# A minibinder against a HigA family antidote protein

The binder covers a patch of helix and loop on an addiction module antidote protein of the HigA family, from Verrucomicrobiota. A glutamate-rich helix runs along one side and ends in a loop bearing tryptophan and proline. Beside it, another loop and its flanking helices present methionine and phenylalanine side chains.

Target sequence: MKTMPLPNAFAETLRETLEEWPVSQKDVSQATGIPVARLSEMKTGKRRCTPEYDLRLSRYFSMEPGFWMRLQLNYEMQRARLELGKLIDSEIKPAA

Starting binder: DYEELLKRAKKLMEKFKNPDGTVDVDKILEFLKSKLDPEKAEKYEKRIQRYQQYLKQGIISPKNLRQQLFNILLIVYSIAKAKAQ

Folding the sequences together gives this model.
């Protein structure tokens, strides 16, 4: 079995949605107001989602606001747990 | 055109709804298999399974899942139309 990097749920979902979308990425860029370069960076995980981009993408794809940000948050929390979880658990005692 | 794709995807979505308003995912999967070659149908099936896991984990809402399933129907209709020329 191959070892895979931690999946970026936001980037993966955006890339998959745009991959075979019936409207071109250039036209999606024009409709959302998100520059093509930004869409490309987000699809590959080089740029994180922001609240503004979530609102623009959610409006375009008919998702409730927060859909894309929750995917981004999920990825960031998974990554932080992998990188810092043991250290934080050892350094900090729960207050209650 | 794009508006026609929207109308067709909407009709399919209504057809695949259960009486309680949830979506019958099995019917969607049967539709994908009837319209797509096996490799592409499997790709979308795995994609839908991942979104169902997101729902189970609380990452997305039931409405988010329904909208993502709708977007997949729209994509599949677009693919089927292109093949029919």
């Amino acid at each position: 079995m191959k070892t895979m990097p931690l999946p970026n749920a936001f980037a993966e979902t955006l890339r998959e949605t745009l991959e075979e979308w019936p409207v071109s990425q250039k036209d999606v860029s024009q409709a959302t107001g998100i520059p093509v370069a930004r869409l490309s960076e987000m699809k590959t995980g080089k740029r994180r989602c922001t609240p503004e981009y979530d609102l623009r993408l959610s409006r375009y794809f008919s998702m409730e606001p927060g859909f894309w940000m929750r995917l981004q948050l999920n990825y960031e929390m998974q990554r932080a747990r992998l990188e810092l979880g043991k250290l934080i658990d050892s350094e900090i005692k729960p207050a209650a | 055109d794009y508006e026609e794709l929207l109308k067709r995807a909407k009709k399919l979505m209504e057809k695949f709804k259960n009486p309680d308003g949830t979506v019958d995912v099995d019917k969607i999967l049967e539709f994908l298999k009837s319209k797509l070659d096996p490799e592409k149908a499997e790709k979308y099936e795995k994609r839908i399974q991942r979104y169902q896991q997101y729902l189970k984990q609380g990452i997305i809402s039931p409405k988010n899942l329904r909208q993502q399933l709708f977007n997949i129907l729209l994509i599949v209709y677009s693919i089927a139309k292109a093949k029919a020329q």

The binder's third helix follows the target's acidic stretch from Glu12 to Glu20, while its fourth crosses target Trp21, Met63 and Phe67. All structures and changes in binding here come from computation, not measurement. Each mutant is built on, and compared with, the best design so far, called the parent sequence.

## The surface around target Phe61, Met63 and Phe67

With p.Tyr51His + p.Asn71Ile in place, predicted binding rises. Binder His51 adds a hydrogen bond to target Thr13 and reaches Phe67, while binder Ile71 rests against target Phe61, where the asparagine leaned on Trp21. Pairing a hydroxyl and covering an aromatic ring are both plausible gains, though their effects cannot be separated. Both mutations are kept.

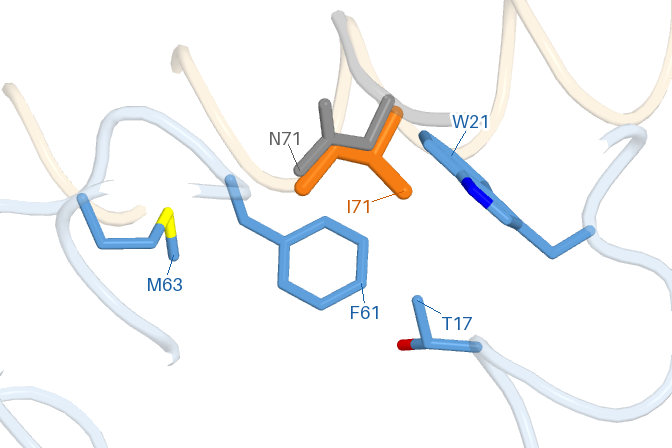
Binder p.Asn71Ile, with the old side chain in gray, the new in orange, and target Thr17, Trp21, Phe61 and Met63 in blue. Dashes in these pictures mark polar contacts in a single prediction; a bond that most other predictions lack is treated as absent in the text.

If the binder undergoes p.Asn64Gly + p.Ala80Leu, its complex with the target is expected to form about as readily. Glycine gives up most of the asparagine's packing against target Phe67, and binder position 80 makes no lasting contact with either side chain. The parent sequence stands.

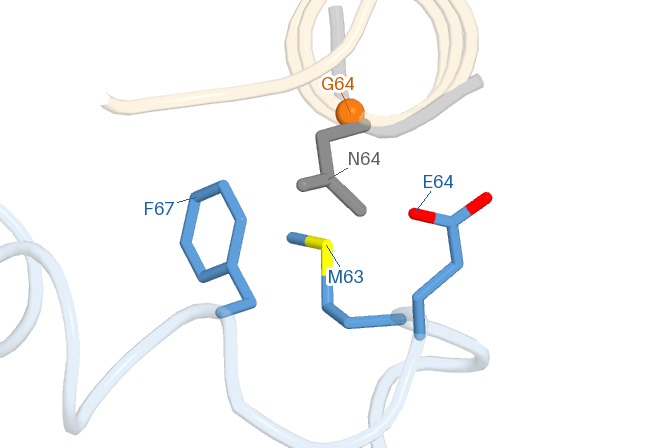
Binder p.Asn64Gly beside target Met63, Glu64 and Phe67.

Applied to the parent sequence, p.Leu5Tyr + p.Gln67Asn + p.Gln68Tyr + p.Lys81Ala disfavors binding in the model. Binder Tyr5 only grazes target Pro22, and binder Tyr68 keeps target Met63 but loses Phe67. The shorter binder Asn67 hydrogen-bonds to the target backbone at Ser62 instead of Phe61, and binder position 81 stays off the interface. The tyrosines may fit poorly, but no single cause is isolated. The set is dropped.

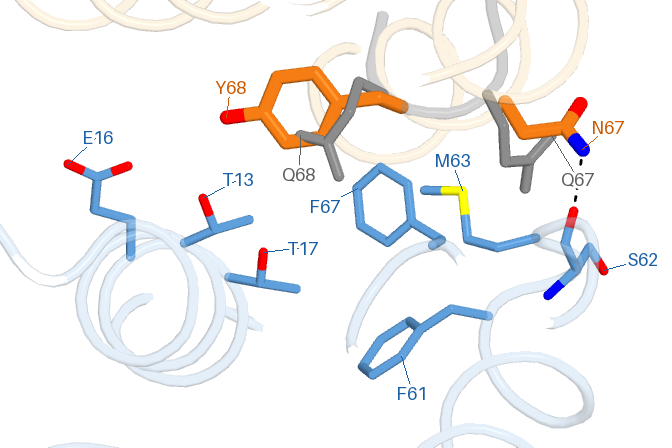
Binder p.Gln67Asn + p.Gln68Tyr among target residues including Phe61, Ser62, Met63 and Phe67.

Following p.Gln68Met, the binder is predicted to bind more strongly. Methionine lies against target Met63 and Phe67, just as glutamine did. The likely gain is chemical: a flexible nonpolar chain meets these greasy neighbors without the cost of stripping water from an amide. It joins the parent sequence.

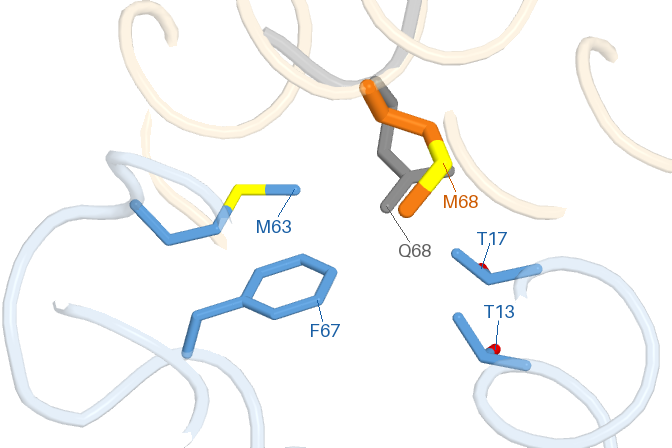
Binder p.Gln68Met with target Thr13, Thr17, Met63 and Phe67.

## The target's loops and the edges of the patch

With p.Tyr2Leu + p.Arg47Ile + p.Asn64Gly + p.Phe70Arg in place, computed binding rises. Binder Arg70 hydrogen-bonds to the backbone of target Phe61 and Ser62, whereas the phenylalanine had no stable partner. The others shed contacts: binder Leu2 retains only target Trp21, binder Ile47 touches target Glu16 without the former salt bridge or hydrogen bonds, and binder Gly64 merely skims the surface. The new backbone bonds are an attractive explanation, though untested alone. All four mutations are carried forward.

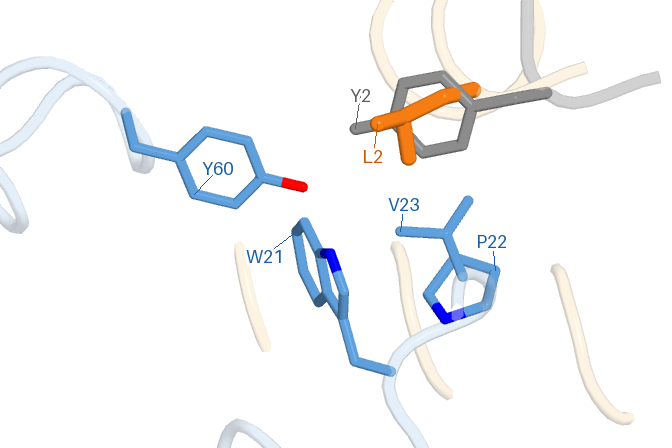
Binder p.Tyr2Leu near target Trp21, Pro22, Val23 and Tyr60.

If the binder takes on p.Tyr54Arg + p.Ile59Met, the modelled complex forms about as readily. Binder Arg54 gains a salt bridge to target Glu12 and a hydrogen bond to Thr13, but binder His51 loses its own bond to that threonine, and both mutated residues leave target Leu71. Gains and losses may cancel, and neither mutation is kept.

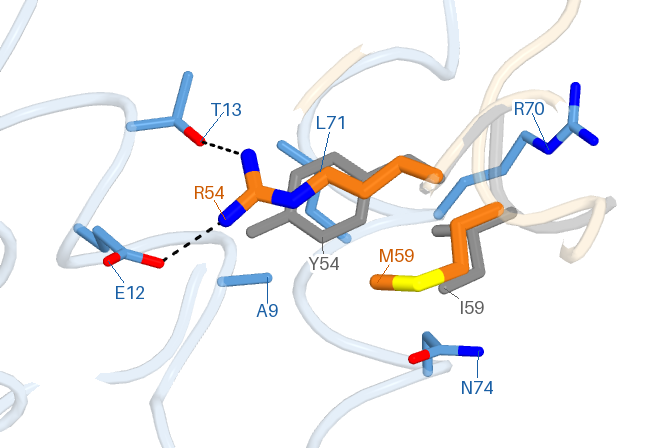
Binder p.Tyr54Arg + p.Ile59Met with target Ala9, Glu12, Thr13, Arg70, Leu71 and Asn74.

Applied to the parent sequence, p.Ser78Tyr is predicted to be binding-neutral. The ring meets target Pro22, as serine already does, and finds no further partner for its bulk. Serine stays.

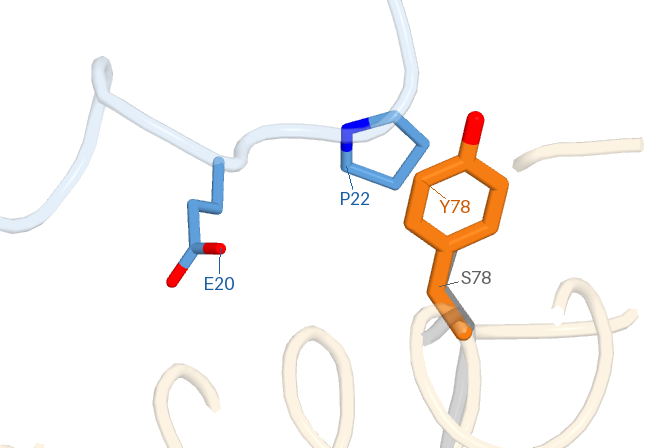
Binder p.Ser78Tyr beside target Glu20 and Pro22.

Following p.Glu45Gln + p.Lys63Gln, the binder is expected to hold the target about as strongly as before. Binder position 45 remains outside the interface, and binder Gln63 lies against target Glu64 as the lysine did, suggesting that the positive charge matters little. Neither is adopted.

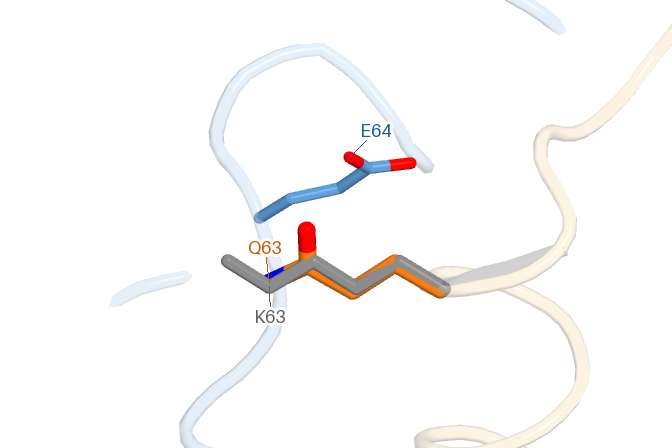
Binder p.Lys63Gln next to target Glu64.

With p.Leu2Val + p.Ile71Val in place, predicted binding stays level. Binder Val2 touches target Val23 instead of Trp21, and binder Val71 only brushes the site where isoleucine met target Phe61 and Met63. New packing of binder Met68 against target Met63 may compensate. The parent sequence is unchanged.

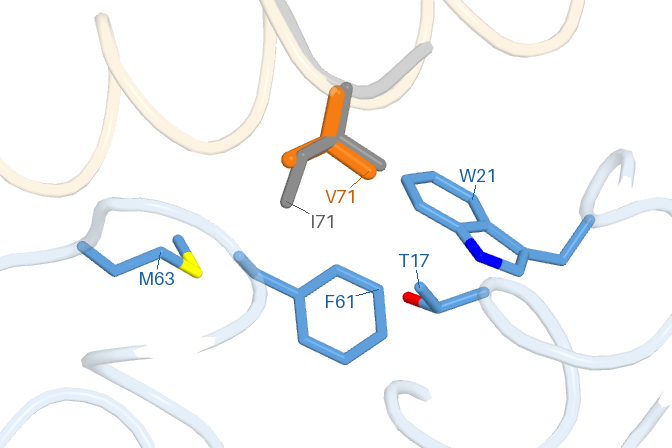
Binder p.Ile71Val among target Thr17, Trp21, Phe61 and Met63.

If the binder undergoes p.Ile60Glu, the complex is predicted to form about as readily. Glutamate still leans on target Phe67, presumably through its methylene groups, so this loop position seems to tolerate a charge. Isoleucine is retained.

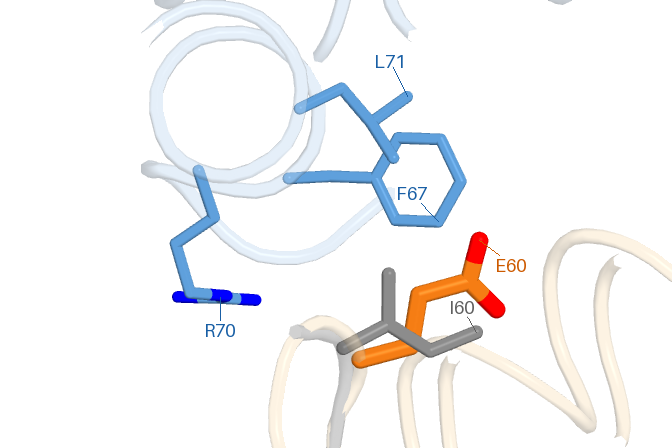
Binder p.Ile60Glu with target Phe67, Arg70 and Leu71.

## The acidic residues and their neighbors

Applied to the parent sequence, p.Arg50Ile + p.Gln67Met + p.Ser78Asn + p.Ile79Val strongly disfavors predicted binding. Binder Ile50 cannot make arginine's salt bridges to target Glu12 and Glu16, and binder Met67 loses the hydrogen bond to the target Glu64 backbone. Binder Asn78 and Val79 scarcely reach the target's Glu20 to Pro22 loop, and binder Lys43 and Tyr44 lose their polar links to that glutamate. Such widespread loss of polar pairing probably contributes, though no mutation can be singled out. All are discarded.

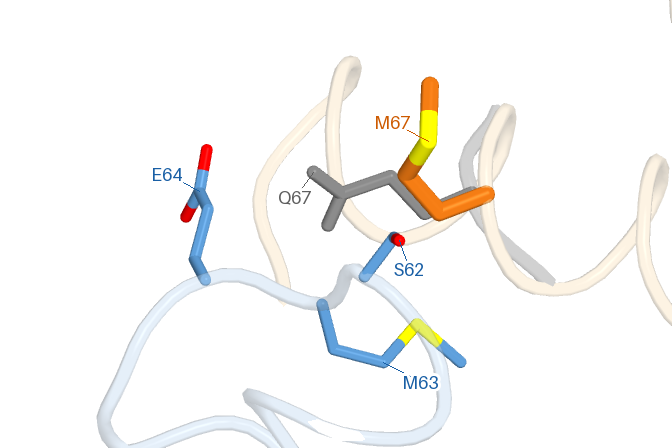
Binder p.Gln67Met against target Ser62, Met63 and Glu64.

Following p.Ile48Val + p.Ser61Thr, the modelled binder binds about as strongly as before. Binder Thr61 preserves serine's hydrogen bond to target Glu64 and adds some packing, while binder position 48 has no regular target partner. These conservative changes are not kept.

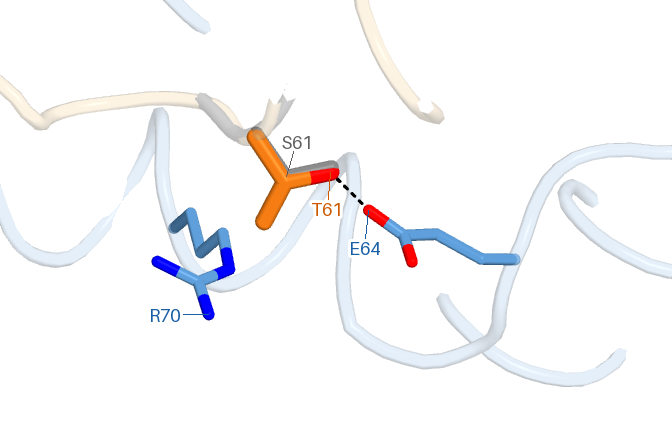
Binder p.Ser61Thr near target Glu64 and Arg70.

With p.Lys40Leu + p.Met68Leu in place, computed binding stays level. Binder Leu40 forfeits a salt bridge to target Glu20, perhaps affordable because binder Lys43 and Tyr44 still engage it. Binder Leu68 sits more loosely by target Phe67 than methionine but remains nonpolar, which may matter more than exact shape. The parent sequence stands.

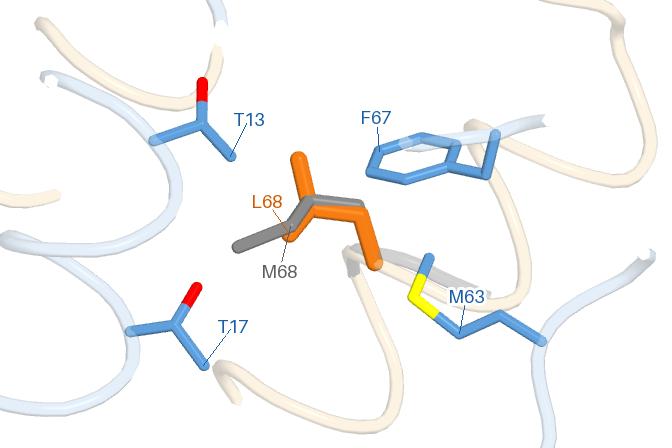
Binder p.Met68Leu with target Thr13, Thr17, Met63 and Phe67.

If the binder acquires p.Lys63Arg + p.Ile79Leu, its complex is expected to form about as readily. Each replacement keeps its predecessor's chemistry and partner, target Glu64 and Glu20 respectively. Neither is carried forward.

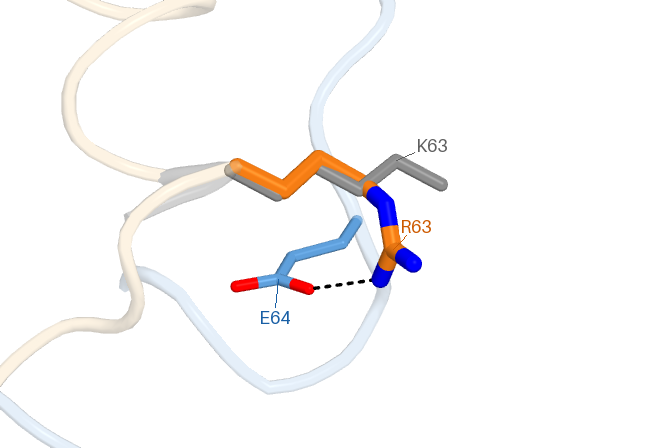
Binder p.Lys63Arg next to target Glu64.

Applied to the parent sequence, p.His51Phe is binding-neutral in the model. Phenylalanine keeps the packing against target Thr13, loses the hydrogen bond and picks up target Phe67. Extra nonpolar contact can apparently stand in for that bond. Histidine remains.

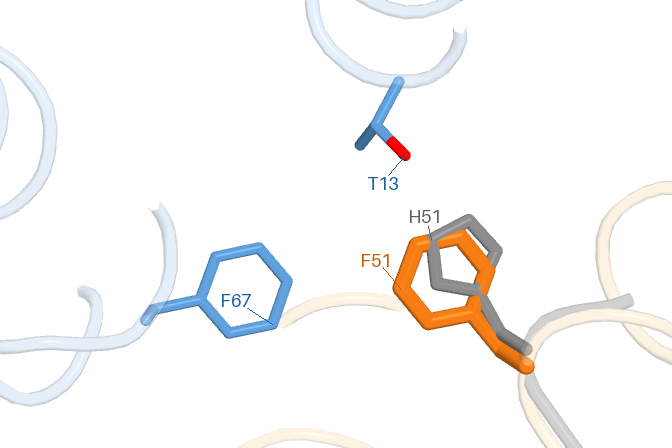
Binder p.His51Phe beside target Thr13 and Phe67.

## The binder's connecting loop and fourth helix

Following p.Tyr44Val + p.Ile60Pro + p.Ile71Leu + p.Ile79Phe, the binder is predicted to bind far more weakly. No reliable placement emerges, so the new contacts cannot be read. In the parent sequence, binder Tyr44 and Ile79 engage target Glu20, binder Ile60 meets target Phe67, and binder Ile71 covers target Phe61 and Met63. Valine lacks tyrosine's hydrogen-bonding hydroxyl and proline could distort the loop, but either explanation is conjecture. The mutant is set aside.

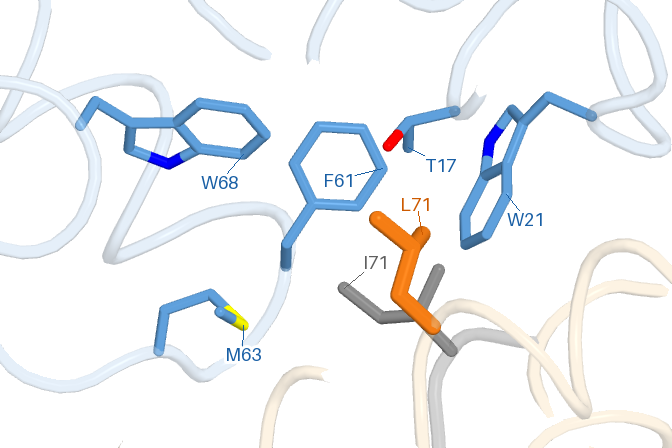
Binder p.Ile71Leu, laid onto the parent sequence's pose, with target Thr17, Trp21, Phe61, Met63 and Trp68.

With p.Ile59Trp + p.Gly64Tyr + p.Gln67Trp + p.Ile79Ala in place, predicted binding falls steeply, again without a trustworthy arrangement of the complex. Large rings replace an isoleucine against target Leu71 and Asn74, a glycine close to target Phe67, and a glutamine bonded to the target backbone. Alanine shortens the side chain that met target Glu20. Crowding is a reasonable but unconfirmed guess, and nothing is kept.

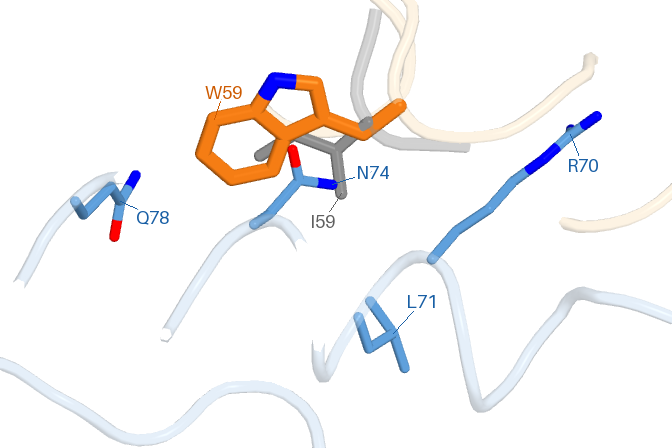
Binder p.Ile59Trp with target Arg70, Leu71, Asn74 and Gln78.

If the binder undergoes p.Lys63Gln + p.Gly64Ser, the computed complex forms about as readily. Binder Gln63 stays against target Glu64, while binder Ser64 hydrogen-bonds to target Glu64 and Arg70 and touches Phe67. Binder Met68 meanwhile loses contact with target Thr13 and Phe67, possibly offsetting the gain. The parent sequence is retained.

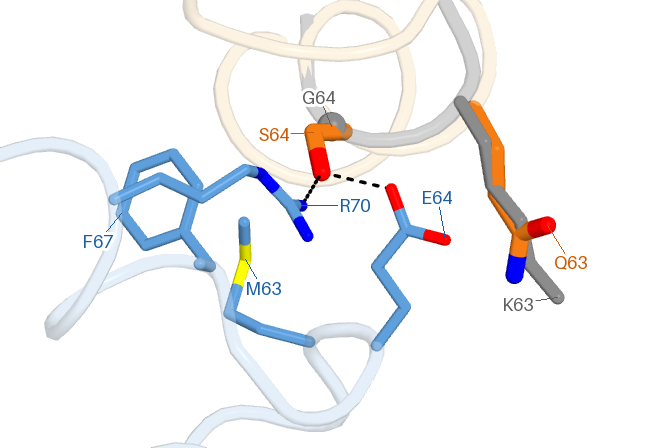
Binder p.Lys63Gln + p.Gly64Ser with target Met63, Glu64, Phe67 and Arg70.

## The interface as a whole

The best design is p.Tyr2Leu + p.Arg47Ile + p.Tyr51His + p.Asn64Gly + p.Gln68Met + p.Phe70Arg + p.Asn71Ile. It is predicted to bind far better than the starting binder, and its interface is modelled with confidence.

Final binder: DLEELLKRAKKLMEKFKNPDGTVDVDKILEFLKSKLDPEKAEKYEKIIQRHQQYLKQGIISPKGLRQMLRIILLIVYSIAKAKAQ

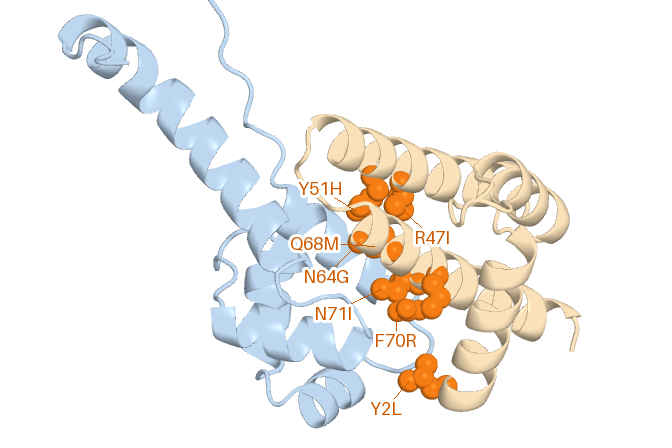
The final complex, with the target in pale blue, the binder in pale orange, and side chains that differ from the start as orange spheres.

The predictions favor a nonpolar center, with medium-sized side chains at binder positions 68 and 71 covering target Phe61, Met63 and Phe67. Methionine at binder position 68 is the only gain isolated by a single mutation; leucine there, or valine at 71, appears tolerable. Binder Leu74 and Ile75 extend this surface over target Trp21, though neither is varied.

Around that center, the models favor polar partners: binder Gln67 and Arg70 for the target backbone from Phe61 to Glu64, binder Arg50 for target Glu12 and Glu16, and binder Lys43 and Tyr44 for target Glu20. Histidine and phenylalanine serve about equally at binder position 51, as do glycine and serine at 64, while binder position 63 accepts lysine, arginine or glutamine.

The predictions disfavor stripping several polar anchors together. They also disfavor the combinations that put large aromatics at binder positions 5 and 68, or at 59, 64 and 67, and the one that includes proline at 60 and phenylalanine at 79. Each of those warnings rests on several simultaneous mutations and applies most firmly to the combination.